# Substitutions in a nanobody against halobacterial HPr

An acidic protein surface poses a chemical problem: its carboxylates are well solvated, and a binder that covers them must replace the water they lose. Here the target was the phosphocarrier protein HPr from Halobacteria, and the site was a largely helical face rich in aspartate and glutamate. All structures and binding effects described here, however plausible, were computed and not measured.

Target sequence: MERIVEVVPDAGLHARPASQLVQAANRFDSEITVGRAGGGDAVGANSMLAVTGLSIEHGESVRITADGDDAEAALDELEALLTTPVEDEEEDSE

Starting nanobody: DVQLQASGGGSVQAGGSLRLSCVASQNLGDDWVVGWYRQVPGSQRERVALIRYDHTVYAGSVEGRFTISRDNAKNSIYLQMNNLKPEDSAVYYCRALYGSEYWGQGTQVTVSS

Backbone model:
């Protein structure tokens, strides 16, 4: 299952947005990958190093794939996260 | 586990309004994806509206007519439905999503022409 999502946060997939993506991906059982929508290699969404290494910036689109029983829920949460601005420097923990 | 209790459904004439409420058994953080889905028998559940922080997403068929909101102090999620149409008739479900998904029981909305 896959979804194309535009990266709205100004920081792109760096810093806080990347951390939030990785933390969210780790809350799901599905195997999740993220890559540049135009093509190229996808990386595991569970690795901060791999995600930031993509060098994806604000306004670019990513292809997110999820494989597992919770794949649709995972894509729903990750899409919502990538399409919202980063609120502040502190984030809620769950 | 998070438990969700949906209410506010009912019967209304076309053009009327209803407000659905969903109460969670615990606080939901701003970063939870919360929202409403609906289902007509024999069809898949359809996403109606989502909210995370102050960002909302609506299905095209309800945009401009429905408004999702939440009140974290009351652990509640709301769906204001205006200008209802017969095709809005369905069982409406609330969902909270944060690494796991939690569903409320359905509340029936019936819109008569």
């Amino acid at each position: 299952m896959e979804r194309i999502v535009e990266v709205v946060p100004d920081a792109g997939l760096h810093a806080r947005p990347a951390s939030q993506l990785v933390q969210a991906a780790n809350r799901f059982d599905s195997e999740i990958t993220v890559g540049r929508a135009g093509g190229g290699d996808a990386v595991g969404a569970n690795s901060m190093l791999a995600v930031t290494g993509l060098s994806i910036e604000h306004g670019e689109s990513v292809r997110i794939t999820a494989d597992g029983d919770d794949a649709e829920a995972a894509l729903d949460e990750l899409e919502a996260l990538l399409t919202t601005p980063v609120e502040d420097e502190e984030e809620d923990s769950e | 586990d998070v438990q969700l209790q949906a209410s506010g459904g009912g019967s209304v004439q076309a053009g009327g309004s209803l407000r659905l409420s969903c109460v969670a058994s615990q606080n939901l953080g701003d970063d939870w994806v919360v929202g409403w889905y609906r289902q007509v028998p024999g069809s898949q559940r359809e996403r109606v509206a989502l909210i995370r922080y102050d960002h909302t997403v609506y299905a095209g068929s309800v945009e401009g007519r429905f408004t999702i909101s939440r009140d974290n102090a009351k652990n509640s999620i709301y769906l204001q439905m205006n200008n209802l149409k017969p095709e809005d008739s369905a069982v409406y479900y609330c969902r909270a999503l944060y690494g796991s998904e939690y569903w409320g029981q359905g509340t029936q909305v019936t819109v008569s022409s």

Residues were numbered sequentially along each chain, without an antibody numbering scheme. Each mutant was built from the incumbent, the best design so far, and compared with it.

## 1. Leu97→Asp

Taken on its own, Leu97→Asp appeared to disfavor predicted binding strongly. In CDR3, Leu97 had rested against the target's Phe28, Ala73, Asp76 and Glu77, whereas the mutant could not be placed reliably. Aspartate probably removed nonpolar contact while bringing a negative charge up to the target's carboxylates. The starting design remained the incumbent.

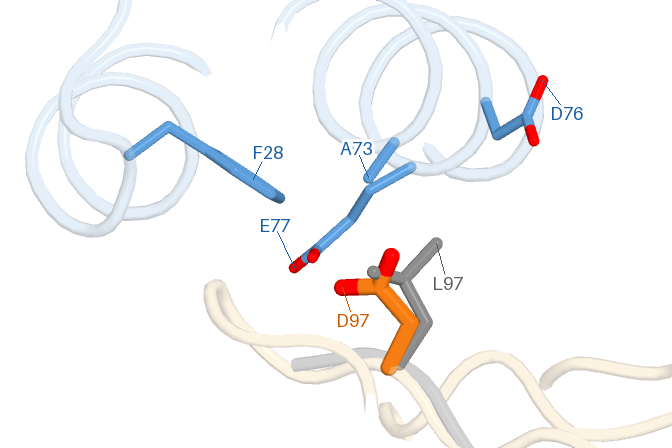
Leu97→Asp laid onto the earlier pose near Phe28, Ala73, Asp76 and Glu77, with the old side chain gray, the new one orange and target residues blue. Only one of the repeated predictions is pictured each time, with dashes for its possible hydrogen bonds; the text follows the consensus of the predictions, so the two can differ.

## 2. Val57→Ile

In the modelling, Val57→Ile boosted binding greatly. Val57, in CDR2, had made no lasting contact, but isoleucine reached the target's Glu79 and Ala80. The binder's His55 also gained packing against target Thr83 and hydrogen bonds to it, including to its backbone. The extra carbon seemed to fill a gap and settle the loop. This mutant became the incumbent.

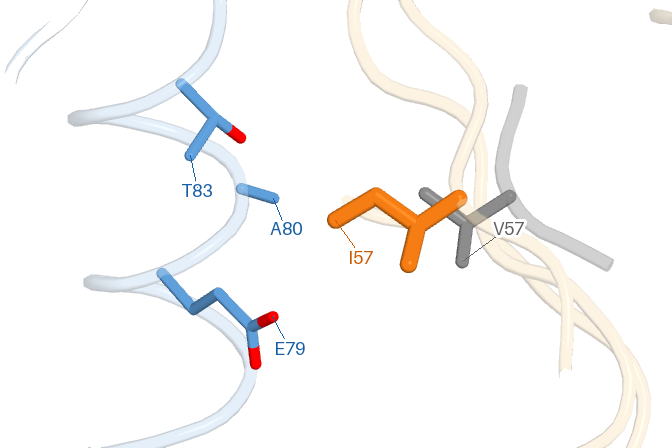
Val57→Ile with target residues Glu79, Ala80 and Thr83.

## 3. Tyr53→Val, Leu97→Ile and Gly99→Pro

With Tyr53→Val, Leu97→Ile and Gly99→Pro swapped in, the nanobody ended up a far weaker predicted binder. Tyr53 had touched target Thr84, Leu97 had covered the patch around Phe28, and the Gly99 backbone had hydrogen-bonded to Glu77. No dependable pose remained. Proline lacks a backbone NH and restricts loop shape, but no single substitution could be blamed. All three were dropped.

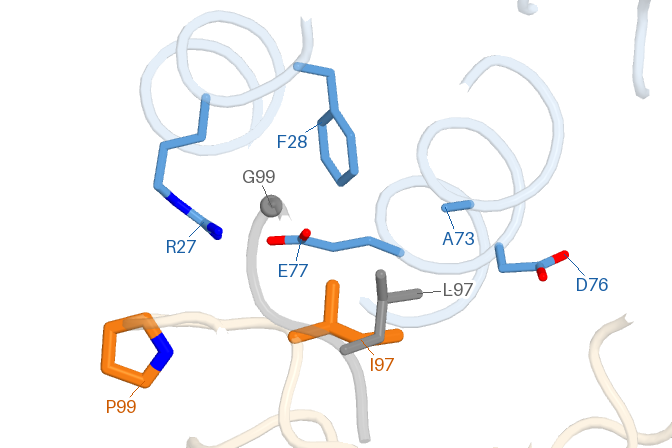
Leu97→Ile and Gly99→Pro with target residues Arg27, Phe28, Ala73, Asp76 and Glu77.

## 4. Gly99→Leu

The expectation from the model was that Gly99→Leu weakened binding severely. Glycine had brought the CDR3 backbone within hydrogen-bonding distance of target Glu77; with leucine, the binder's position became uncertain. A side chain may have crowded that approach or disfavored a backbone conformation that glycine adopts easily. Glycine was kept.

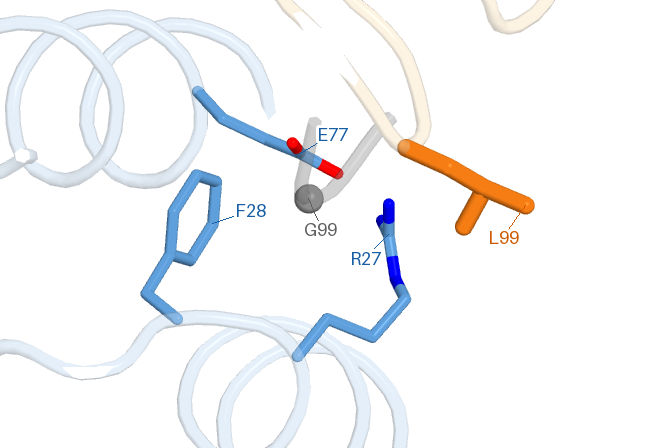
Gly99→Leu with target residues Arg27, Phe28 and Glu77.

## 5. Val33→Ile

Upon Val33→Ile, the complex was predicted to form far less readily. Val33, in CDR1, had nestled against target Glu77 and Ala80, and the mutant yielded no trustworthy arrangement. The same added carbon that helped at position 57 probably found no room where valine already met the helix. The incumbent stood.

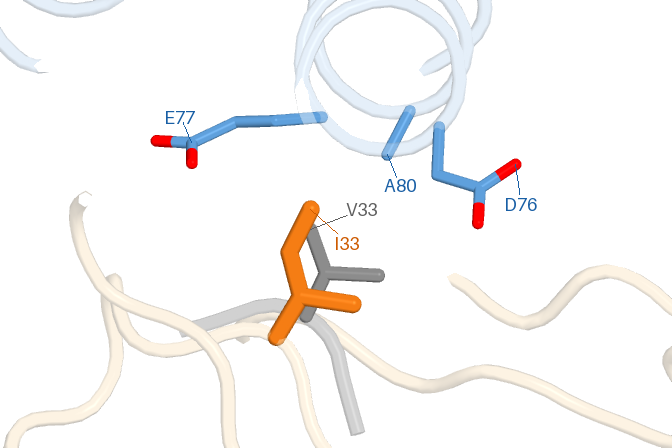
Val33→Ile with target residues Asp76, Glu77 and Ala80.

## 6. Ser100→Lys

The computed change in binding for Ser100→Lys was an increase. Neither side chain at this CDR3 position touched the target consistently, although the binder's Tyr98 regained a hydrogen bond to target Arg27 that the starting design had also made. Direct contacts did not explain the gain; long-range attraction to the acidic target was one possibility. Lys100 was carried forward.

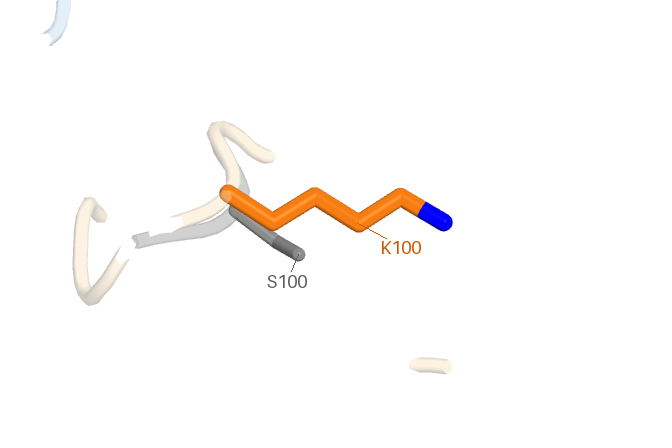
Ser100→Lys, with no target residue close enough to be drawn.

## 7. Gly99→Gln

Taken alone, Gly99→Gln appeared highly unfavorable to modelled binding. In place of glycine's backbone hydrogen bond to target Glu77, there was no well-defined complex. Polar glutamine fared like nonpolar leucine, which suggested a problem of space or backbone geometry more than polarity. The mutant was set aside.

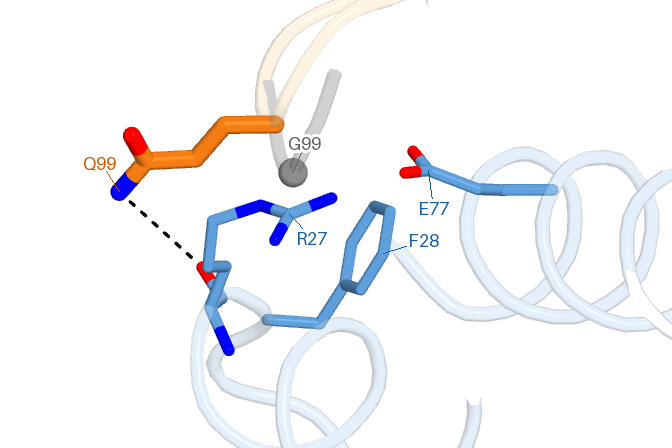
Gly99→Gln with target residues Arg27, Phe28 and Glu77.

## 8. His55→Trp, Ile57→Asn and Tyr98→Lys

According to the calculations, His55→Trp, Ile57→Asn and Tyr98→Lys together compromised binding. Trp55 spread onto target Glu79 and Ala80 and kept a hydrogen bond to Thr83, but lost histidine's bond to the Thr83 backbone and its contact with Pro85. Asn57 only grazed Glu79. Lys98 merely brushed Arg27 and Glu77, giving up tyrosine's packing and hydrogen bond with Arg27.

Elsewhere, the binder's Leu50 gained contact with target Asp76, while Val33 lost Ala80 and Leu97 lost Asp76. The indole apparently did not offset these losses, though individual effects could not be separated. None of the substitutions was retained.

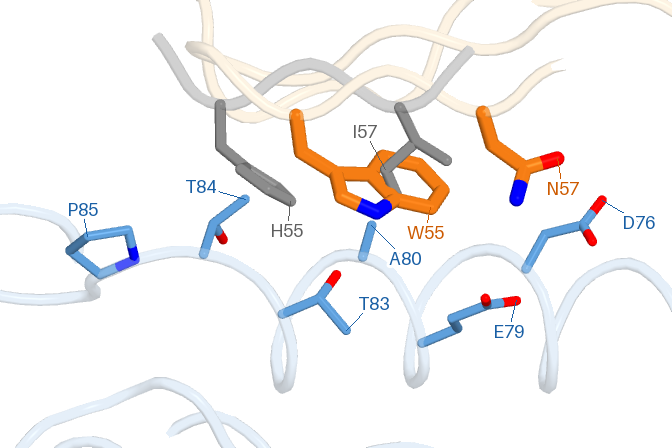
His55→Trp and Ile57→Asn with target residues Asp76, Glu79, Ala80, Thr83, Thr84 and Pro85.

## 9. Asp30→Asn, Val34→Leu and Tyr98→Phe

Swapping in Asp30→Asn, Val34→Leu and Tyr98→Phe gave a stronger predicted binder. In CDR1, Asn30 met target Asp92 where aspartate had made no stable contact, plausibly because the neutral amide was not repelled. Position 34 stayed out of the interface. Phe98 still lay against target Arg27, without tyrosine's hydrogen bond. The credit belonged to the set, and all three entered the incumbent.

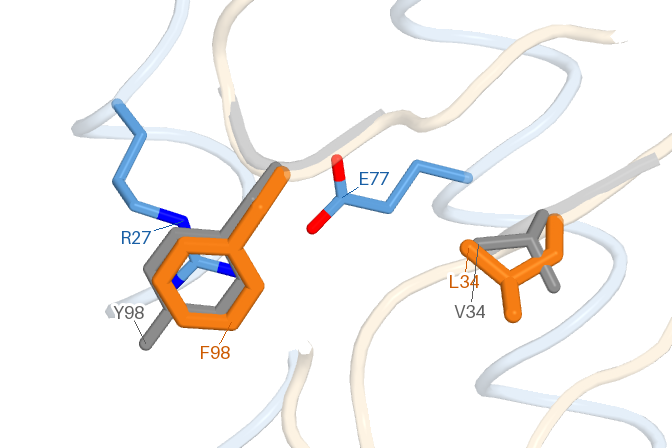
Tyr98→Phe and Val34→Leu with target residues Arg27 and Glu77.

## 10. Tyr53→Glu

The model's estimate was that Tyr53→Glu weakened binding. In the incumbent, this CDR2 tyrosine lay across target Thr84 and the acidic tail residues Asp88, Glu89 and Asp92. Glutamate kept only Thr84, and its charge was probably unwelcome beside that tail. Tyrosine stayed.

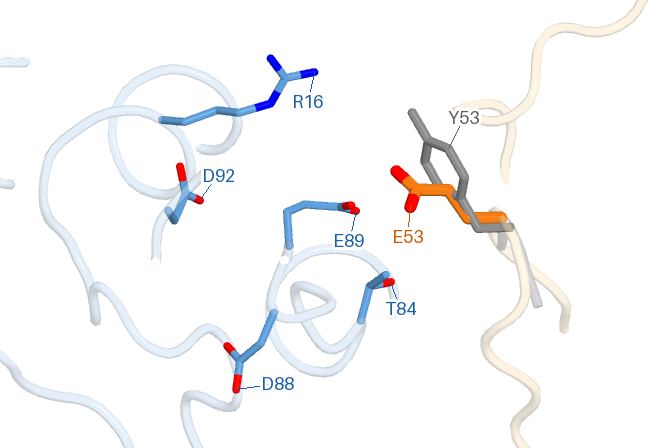
Tyr53→Glu with target residues Arg16, Thr84, Asp88, Glu89 and Asp92.

## 11. Gly99→Met

After Gly99→Met, the modelled complex formed much less readily. Methionine touched target Arg27, but the backbone hydrogen bond to Glu77 disappeared. The binder's Phe98 left Arg27 and Ile57 left Ala80, while its Arg45 formed a salt bridge with target Glu72 and its Glu101 met Ala73. The binder seemed to have shifted to accommodate the side chain, with the new contacts a poor exchange. The incumbent was unchanged.

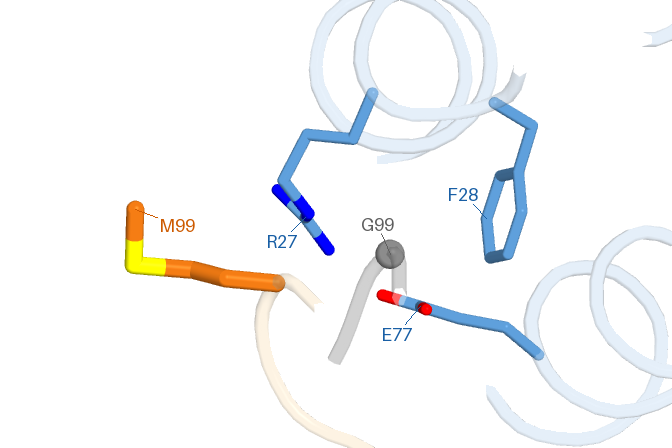
Gly99→Met with target residues Arg27, Phe28 and Glu77.

## 12. Tyr53→Phe

For Tyr53→Phe, the predicted change in binding was essentially none. Phenylalanine kept contact with target Glu89 but not with Thr84, Asp88 or Asp92. The hydroxyl and those contacts therefore seemed dispensable, suggesting that the earlier glutamate had suffered from its charge or the missing ring. With no clear gain, Tyr53 was kept.

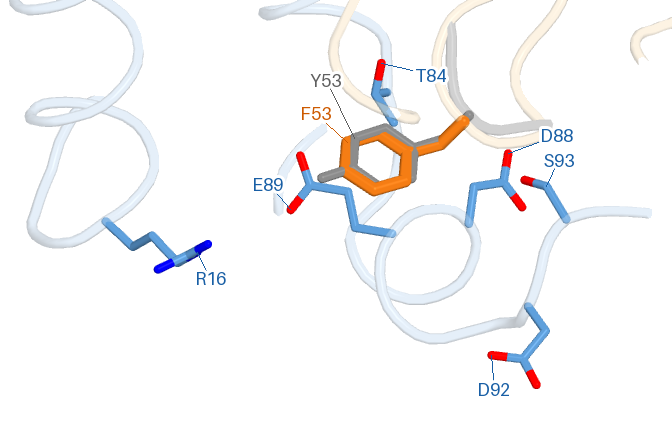
Tyr53→Phe with target residues Arg16, Thr84, Asp88, Glu89, Asp92 and Ser93.

## 13. Leu97→Arg

By itself, Leu97→Arg appeared to disfavor computed binding heavily. Leucine had fitted against target Phe28, Ala73 and Glu77, and arginine left the binder without a credible placement despite the nearby acids. Since both charges had now fared badly here, the patch probably called for a nonpolar side chain of about leucine's size. Leu97 remained.

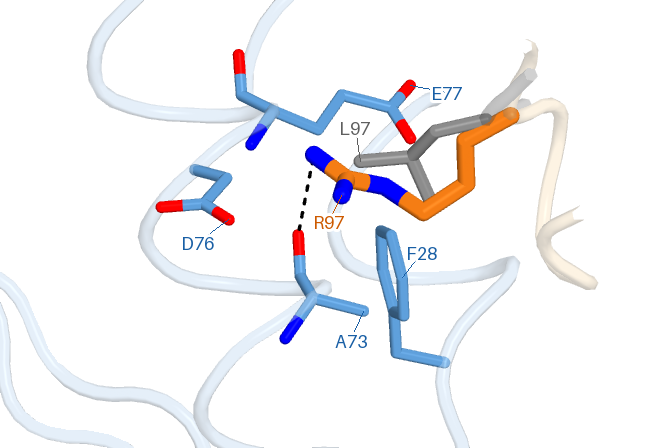
Leu97→Arg with target residues Phe28, Ala73, Asp76 and Glu77.

## 14. Arg52→Lys

As modelled, Arg52→Lys compromised binding. Lysine preserved this CDR2 residue's packing against target Ala80 and Leu81, but lost the hydrogen bond to Thr84 and the salt bridge with Glu89. The neighboring Tyr53 also came away from Thr84. Positive charge alone seemed insufficient, probably because arginine's longer, forked side chain could engage both partners. Arginine was retained.

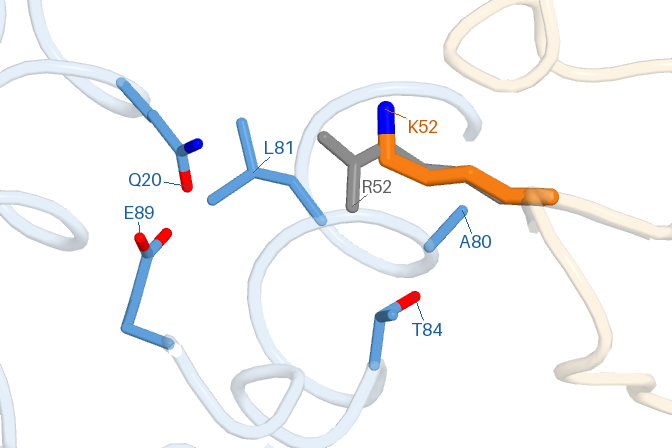
Arg52→Lys with target residues Gln20, Ala80, Leu81, Thr84 and Glu89.

## 15. Ile57→Thr

With Ile57→Thr swapped in, the nanobody was expected to bind far more weakly. Threonine no longer reached target Glu79 or Ala80, and the binder's His55 lost packing and a hydrogen bond with Thr83. This largely undid the contacts gained in mutant 2, supporting the inference that a valine-sized side chain was too short. The incumbent held.

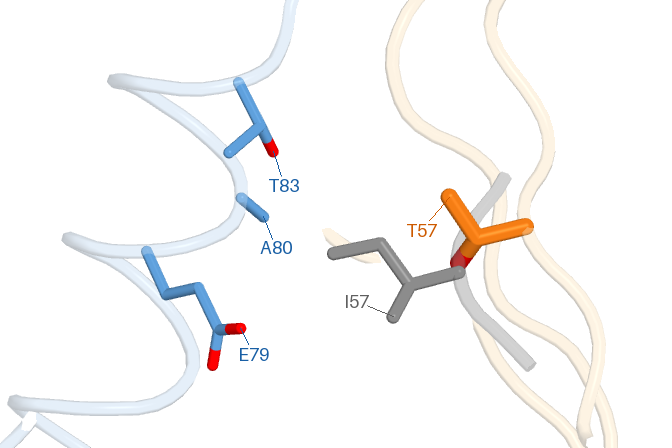
Ile57→Thr with target residues Glu79, Ala80 and Thr83.

## 16. Phe98→Trp

The best computed estimate was that Phe98→Trp left binding about unchanged. Both rings lay against target Arg27, an arrangement that suits aromatic side chains, and the larger indole found no additional partner. Phe98 was kept.

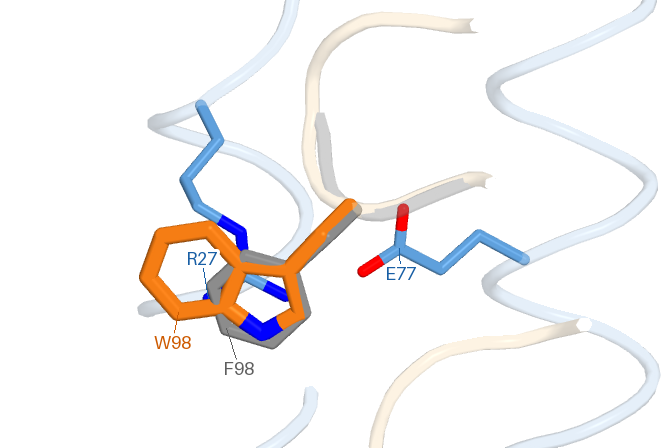
Phe98→Trp with target residues Arg27 and Glu77.

## The final design

Mutant 9 was the best overall, carrying Asp30→Asn, Val34→Leu, Val57→Ile, Tyr98→Phe and Ser100→Lys. It was predicted to bind far better than the starting nanobody, with a confidently modelled interface.

Final sequence: DVQLQASGGGSVQAGGSLRLSCVASQNLGNDWVLGWYRQVPGSQRERVALIRYDHTIYAGSVEGRFTISRDNAKNSIYLQMNNLKPEDSAVYYCRALFGKEYWGQGTQVTVSS

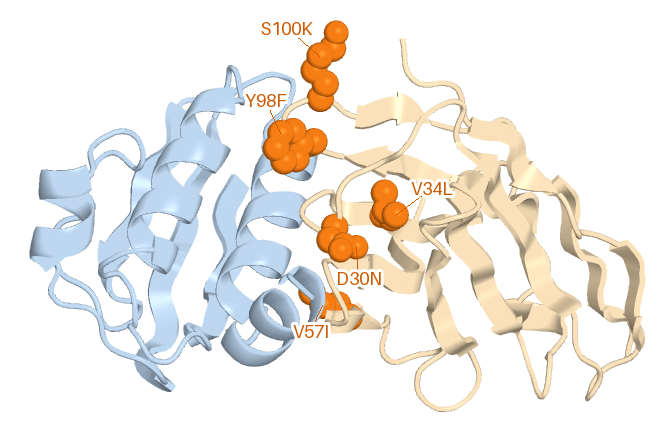
The whole final complex, with the target pale blue, the binder pale orange and side chains that differ from the start as orange spheres.

## What this target wants from a binder

The predictions favored a close nonpolar fit along the target helix running from Ala73 to Thr83. On the binder, that meant valine at 33 against Glu77 and Ala80, isoleucine at 57 against Glu79 and Ala80, and leucine at 97 against Phe28, Ala73 and Glu77. Glycine at 99 preserved the backbone hydrogen bond to Glu77.

Around this core, they favored arginine at 52 for target Thr84 and Glu89, and accommodated aromatic rings at 53, beside the tail, and at 98, against Arg27. His55 bonded to target Thr83 but was never varied alone. The binder's Tyr37, Arg47 and Arg95 supplied polar partners for target Asp76, with Arg47 also pairing with Glu79, though none was tested. Lysine at 100 was favored without direct contact, and neutral Asn30 only as part of a set.

The predictions argued against charge of either sign at 97, bulky replacements for Gly99, enlarging Val33, shortening Ile57, lysine at 52 and glutamate at 53. Even on this acidic surface, they favored added positive charge only where it left the close-fitting contacts intact.